The target is a DUF3143 domain-containing protein from Synechococcales.

Target sequence: MRALETWLADLGAVRSDQDACLWQWSQPLWSAQIRLDQEDLQVIWLQDGATSQRSFPYGLSRLDIEAAMRAGP

Starting minibinder: MKEISDEKAVKIIGKAVRKYYRVKGKPVRSSDPEFEFLLEINVLYLRSKGYKVDEKQVARVKERVVFKFGIIN

Here is the predicted structure of the unmutated complex.
Amino acid sequence: MRALETWLADLGAVRSDQDACLWQWSQPLWSAQIRLDQEDLQVIWLQDGATSQRSFPYGLSRLDIEAAMRAGP
Amino acid sequence: MKEISDEKAVKIIGKAVRKYYRVKGKPVRSSDPEFEFLLEINVLYLRSKGYKVDEKQVARVKERVVFKFGIIN
Repeated sequence: MRALETWLADLGAVRSDQDACLWQWSQPLWSAQIRLDQEDLQVIWLQDGATSQRSFPYGLSRLDIEAAMRAGP
Repeated sequence: MKEISDEKAVKIIGKAVRKYYRVKGKPVRSSDPEFEFLLEINVLYLRSKGYKVDEKQVARVKERVVFKFGIIN
């Protein structure tokens, strides 16, 4: 719990009060929802009214996942 | 509030562990941060589904997952 929460908080994400598996992550040029699913991390980006979605299996490198998430849609 | 048996919790988490091993392509140790991350996510997942999972049950389930899937301590 702590390692996961620390990582997402360090990214600047904020956990939902209603669902601990759902995090809101806002950046200057886009926003995203991060969902912690059983087998993968799901990211839905919203930019200029368009949505994009990627899923990252947890077995991938955390650094690679973070880089892909920061790159945006 | 729902209760879940230790056996069922081990099976559910074991599915995620098997996928993690498949993606990782190598065995992991129980001390690896990524393994602890995966276990924490799956406990959170179960709680998000309404299961009553306390810390004593988490400890029992983690130990059985480590043993069943041959993860080195």

All structures and outcomes here are computational predictions, and none has been tested at the bench.

The first mutant carries I41V in binder helix 2, where Ile41 rests against target Leu4 and Tyr58. Its predicted interface is far better than that of the starting design, and it becomes the current lead. Val41 keeps both contacts and adds target Leu36, while binder Glu34 and Glu40 gain hydrogen bonds to the target backbone at Arg62 and Leu4, respectively. The smaller side chain may let the helix settle closer to this hydrophobic patch.

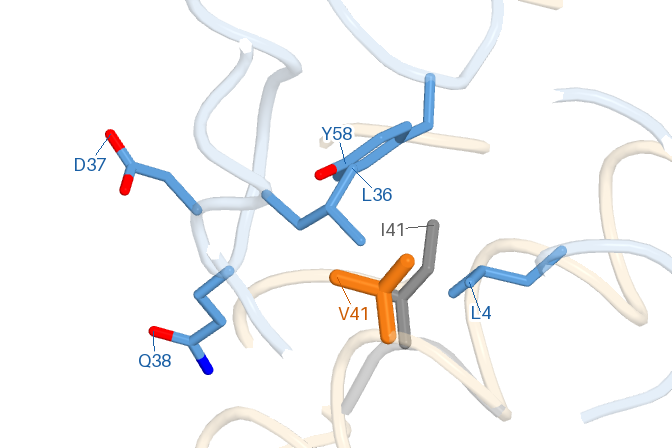
I41V near target Leu4, Leu36 and Tyr58, with the old side chain gray, the new one orange and target residues blue. Only one of the repeated predictions is pictured each time, with dashes for its possible hydrogen bonds; the discussion ignores those that don't recur across predictions.

The next mutant combines I13L, L38A and R47K. Binder Leu38 lies against target Tyr58, while Ile13 and Arg47 only graze target Gln38 and Met1, respectively. If we introduce these substitutions, we expect much looser binding. The binder can no longer be placed reliably on the target. Losing hydrophobic cover over Tyr58 is a plausible cause, though the three effects cannot be separated.

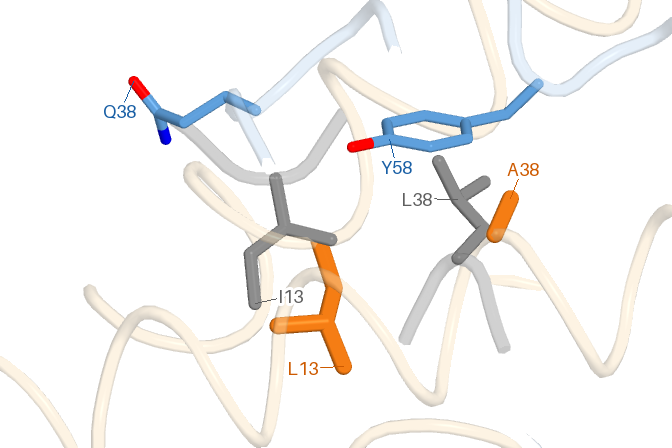
L38A and I13L with target Gln38 and Tyr58.

L44V shortens a helix 2 side chain that touches target Leu4 and Ala20. The prediction flags a possible large affinity loss. Val44 retains Ala20 but loses Leu4, and binder Val43 picks up target Met1. Valine's shorter reach may leave a gap, at least with the surrounding residues as they are in this mutant.

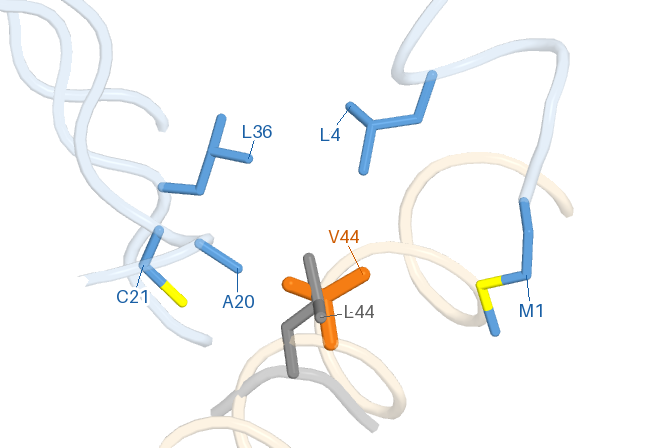
L44V with target Met1, Leu4 and Ala20.

A16E alters helix 1 where binder Ala16 sits against target Gln38. The modelled interface is far worse than that of the current lead. No dependable bound arrangement emerges, so there are no new contacts to inspect. A long, charged side chain may not fit where a methyl group did, and nearby target Glu39 could repel it.

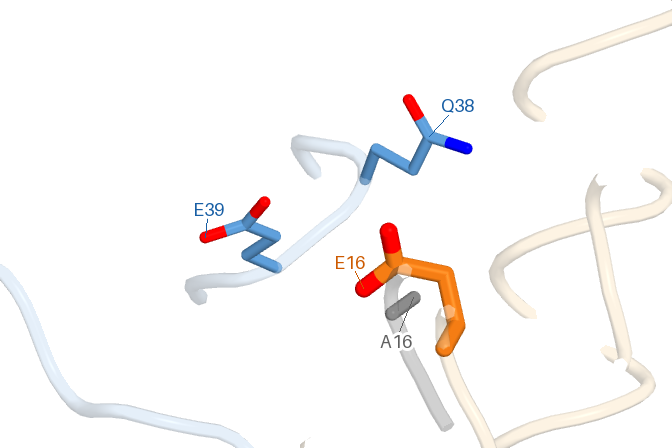
A16E beside target Gln38 and Glu39.

V23I, K24A and V66F come together. Binder Val23 touches target Pro57, Gly59 and Leu60, Lys24 meets Gly59, and Val66 in helix 3 has no consistent target partner. With these in place, predicted binding is much looser. Ile23 keeps the same partners, Ala24 only skims Gly59, and Phe66 stays off the interface. These small contact changes explain little, although the bulky phenylalanine could disturb the binder's own packing.

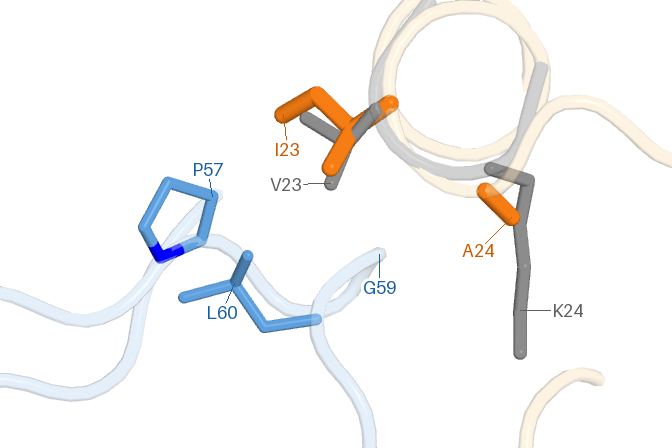
V23I and K24A with target Pro57, Gly59 and Leu60.

Another mutant joins Y20F, L38F and L44V. Binder Tyr20 covers target Tyr58 and Gly59, Leu38 also meets Tyr58, and Leu44 spans target Leu4 and Ala20. The computed flag is a possible large affinity gain, and this becomes the current lead. Both phenylalanines keep their predecessors' partners, while Val44 touches only Ala20. Some polar contacts disappear, including the salt bridge from binder Lys19 to target Glu39. Since L44V alone is unfavorable, the gain probably involves one or both phenylalanines, whose nonpolar rings may fit around Tyr58 better and change what position 44 needs.

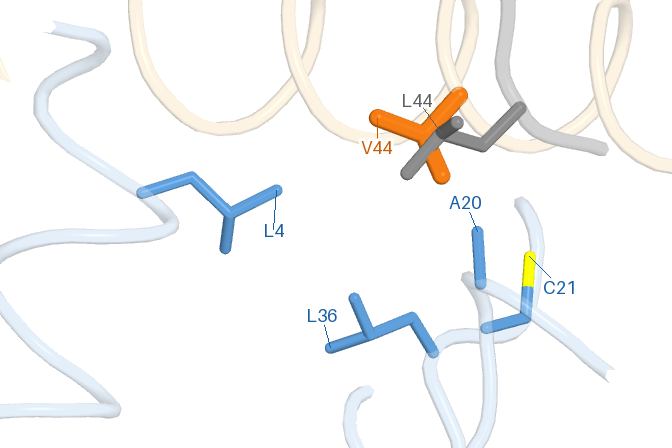
L44V with target Leu4, Ala20, Cys21 and Leu36.

K24V replaces the binder lysine that leans on target Gly59. The predicted interface is about equal to that of the current lead, which stays in place. Val24 still touches Gly59, binder Glu34 now does too, and binder Lys19 loses target Pro57. The positive charge at position 24 appears dispensable, perhaps because a short nonpolar side chain can supply similar contact.

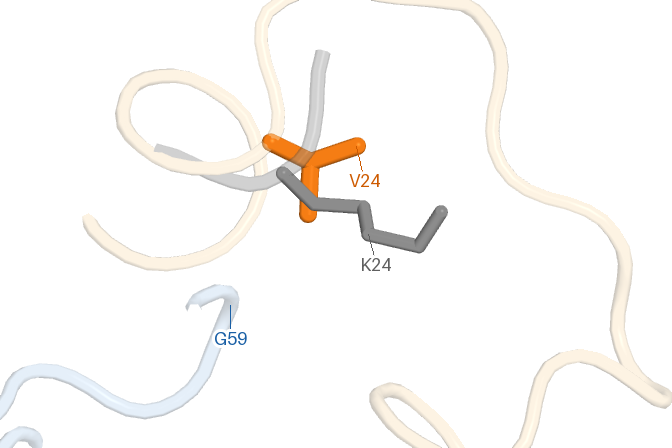
K24V beside target Gly59.

V23T, K24T and R47K follow. Binder Val23 lies over target Pro57, Gly59 and Leu60, Lys24 touches Gly59, and Arg47 has no regular partner on the target. If we make these substitutions, we expect looser binding. Both threonines preserve the existing contacts, and binder Lys47 brushes target Met1. Threonine resembles valine in shape, so the cost may come from putting a hydroxyl against proline and leucine, though V23T is not tested alone.

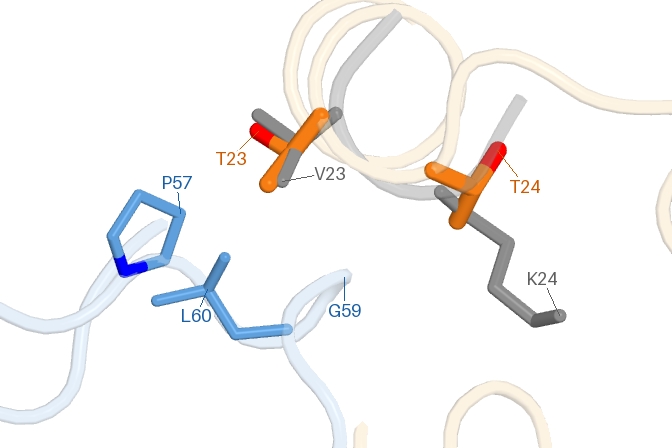
V23T and K24T with target Pro57, Gly59 and Leu60.

K19N, K24N and N42H change three polar binder residues. Lys19 touches target Glu39 and Pro57 and forms a salt bridge with target Asp40. Lys24 meets target Gly59, and Asn42 hydrogen bonds to both the backbone and side chain of target Gln38. This set is flagged for a large predicted affinity loss. Asn19 retains only Glu39, and His42 loses the side-chain hydrogen bond, although Asn24 gains one to the Gly59 backbone. Binder Val41 also loses target Leu36. Together, the losses probably outweigh the new bond.

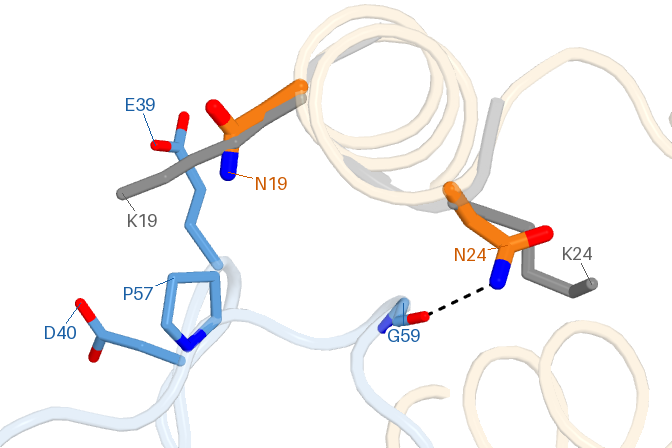
K19N and K24N with target Glu39, Asp40, Pro57 and Gly59.

F37W, F38L and Y45N all fall in helix 2. Binder Phe37 nestles among target Leu4, Trp7, Leu41, Tyr58 and Arg62, while binder Phe38 meets Tyr58 and Tyr45 meets target Gln38. The computed interface is worse than that of the current lead. Trp37 loses target Leu41 and Tyr58, and Leu38 keeps Tyr58. Asn45 adds target Cys21 and a hydrogen bond to the target Leu36 backbone, but binder Ile12 and Ala16 let go of Gln38. The larger ring at position 37 may seat less well, though any of the substitutions could contribute.

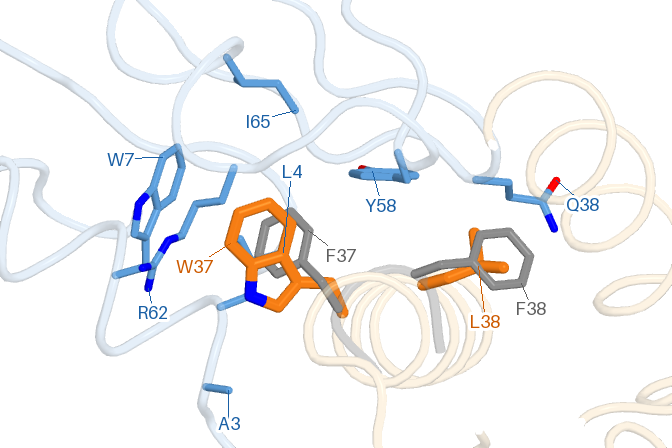
F37W and F38L with target Leu4, Trp7, Tyr58 and Arg62.

The next mutant has I12S, A16R and V44F. The backbone of binder Ile12 hydrogen bonds to target Gln38, Ala16 rests on that glutamine, and Val44 touches target Ala20. Introducing all three gives much looser binding in the model. Arg16 gains a hydrogen bond to Gln38 and a salt bridge to target Glu39, and Phe44 adds target Glu5. However, Ser12 loses the backbone bond, and binder Lys19 and Lys24 leave target Pro57 and Gly59. The bulkier side chains may push the helices out of position despite making contacts of their own.

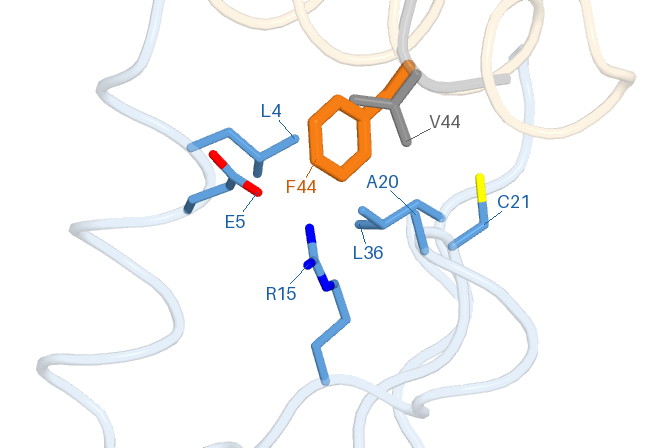
V44F with target Leu4, Glu5 and Ala20.

N42F replaces the binder asparagine that hydrogen bonds to the backbone and side chain of target Gln38. The prediction flags a possible large drop in affinity. Phe42 finds no lasting contact, and binder Ile12 and Ala16 also lose Gln38, although binder Tyr45 gains a hydrogen bond to it. The asparagine amide probably holds Gln38 in position for its other partners, which a phenyl ring cannot do.

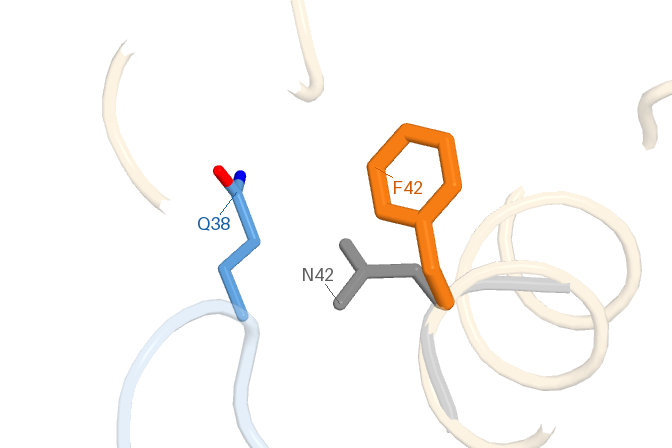
N42F beside target Gln38.

E40G removes the side chain of binder Glu40, which touches target Leu4 and hydrogen bonds to its backbone. The predicted interface is worse than that of the current lead. Gly40 makes only glancing contact with target Met1 and Leu4. A carboxylate suits the exposed backbone NH groups at the start of a target helix, so its loss is a likely cause. Glycine may also loosen the binder's own helix.

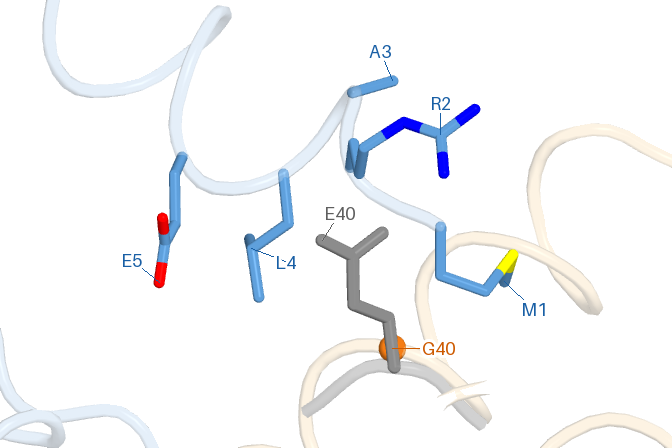
E40G with target Met1, Arg2, Ala3, Leu4 and Glu5.

K24G, F37E and E55D change one residue in each binder helix. Lys24 touches target Gly59, Phe37 occupies the patch around target Leu4, Trp7 and Tyr58, and Glu55 just reaches target Arg2. If we introduce these, we expect much looser binding. The model finds no convincing placement for the binder. Putting a charge into the largely hydrophobic site of Phe37 is the most plausible cause, but its effect is not isolated.

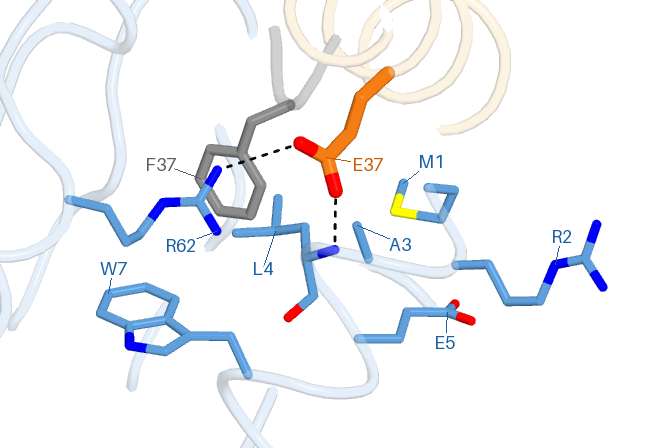
F37E with target Leu4, Trp7 and Arg62.

K24S, E40W and V44M act on binder residues that touch target Gly59, Leu4 and Ala20, respectively. The computed flag is a possible large affinity loss. Ser24 hardly reaches Gly59, Trp40 lies on target Met1 without the hydrogen bond to Leu4, and Met44 trades Ala20 for Leu4. As with E40G, the missing carboxylate may account for part of the result.

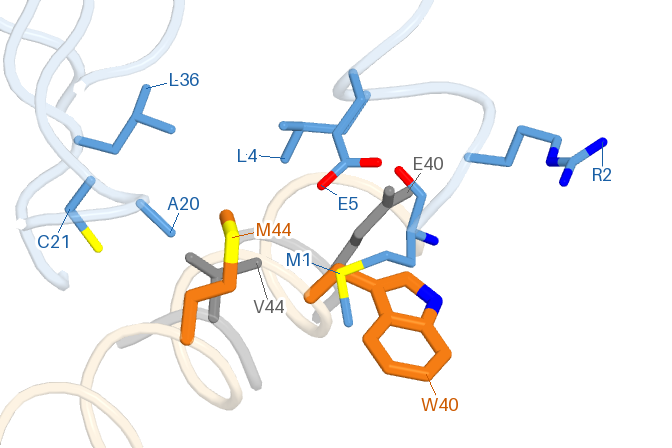
E40W and V44M with target Met1, Leu4 and Ala20.

Y21L, K24V and E36N form the next mutant. Binder Lys24 touches target Gly59, while Tyr21 and Glu36 have no consistent target contact. The predicted interface is better than that of the current lead, and all three substitutions are kept. Val24 holds Gly59, and Leu21 and Asn36 remain off the interface. Binder Glu34 leaves target Ser61 for Arg62, forming a salt bridge and a hydrogen bond to its backbone. K24V alone is about neutral, so Y21L, E36N or the combination may act indirectly, perhaps by repositioning Glu34.

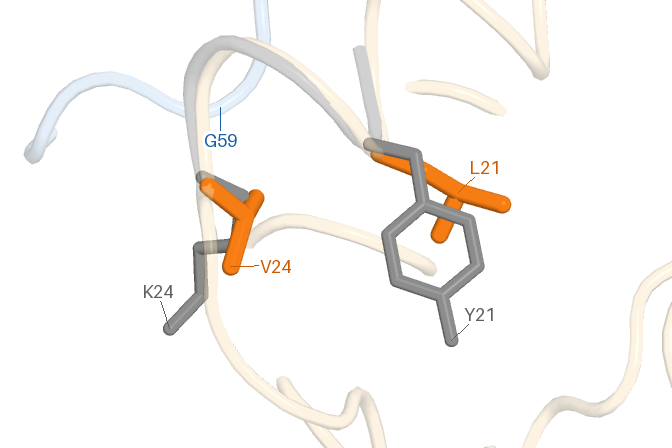
K24V and Y21L with target Gly59.

This mutant is the best overall. It carries Y20F, Y21L, K24V, E36N, L38F, I41V and L44V, and its interface is confidently modelled and predicted to be far better than that of the starting design.

Final sequence: MKEISDEKAVKIIGKAVRKFLRVVGKPVRSSDPEFNFFLEVNVVYLRSKGYKVDEKQVARVKERVVFKFGIIN

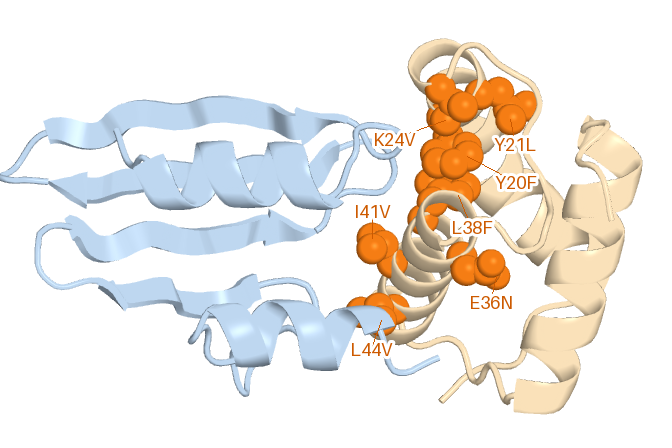
The final complex, with the target pale blue, the binder pale orange and side chains that differ from the start as orange spheres.

The predictions favor a hydrophobic center fitted closely to target Leu4, Trp7, Leu36 and Tyr58. On the binder, that means Phe37 and a compact Val41, the only substitution shown to help on its own. Binder Phe20 and Phe38 flank Tyr58, and small nonpolar residues at 23 and 24 cover the target stretch from Pro57 to Leu60. Position 44 depends on context, as valine does well only alongside the two new phenylalanines.

Around this center, the predictions favor well-placed polar groups on the binder: Asn42 and a small Ala16 at target Gln38, Glu40 at the target's N-terminal backbone, Lys19 near target Glu39 and Asp40, and Glu34 at target Arg62. They argue against large charged residues at binder position 16, rings at 42 and loss of the carboxylate at 40. Combined mutants also suggest avoiding charge or extra bulk at 37, alanine at 38 and a polar residue at 23.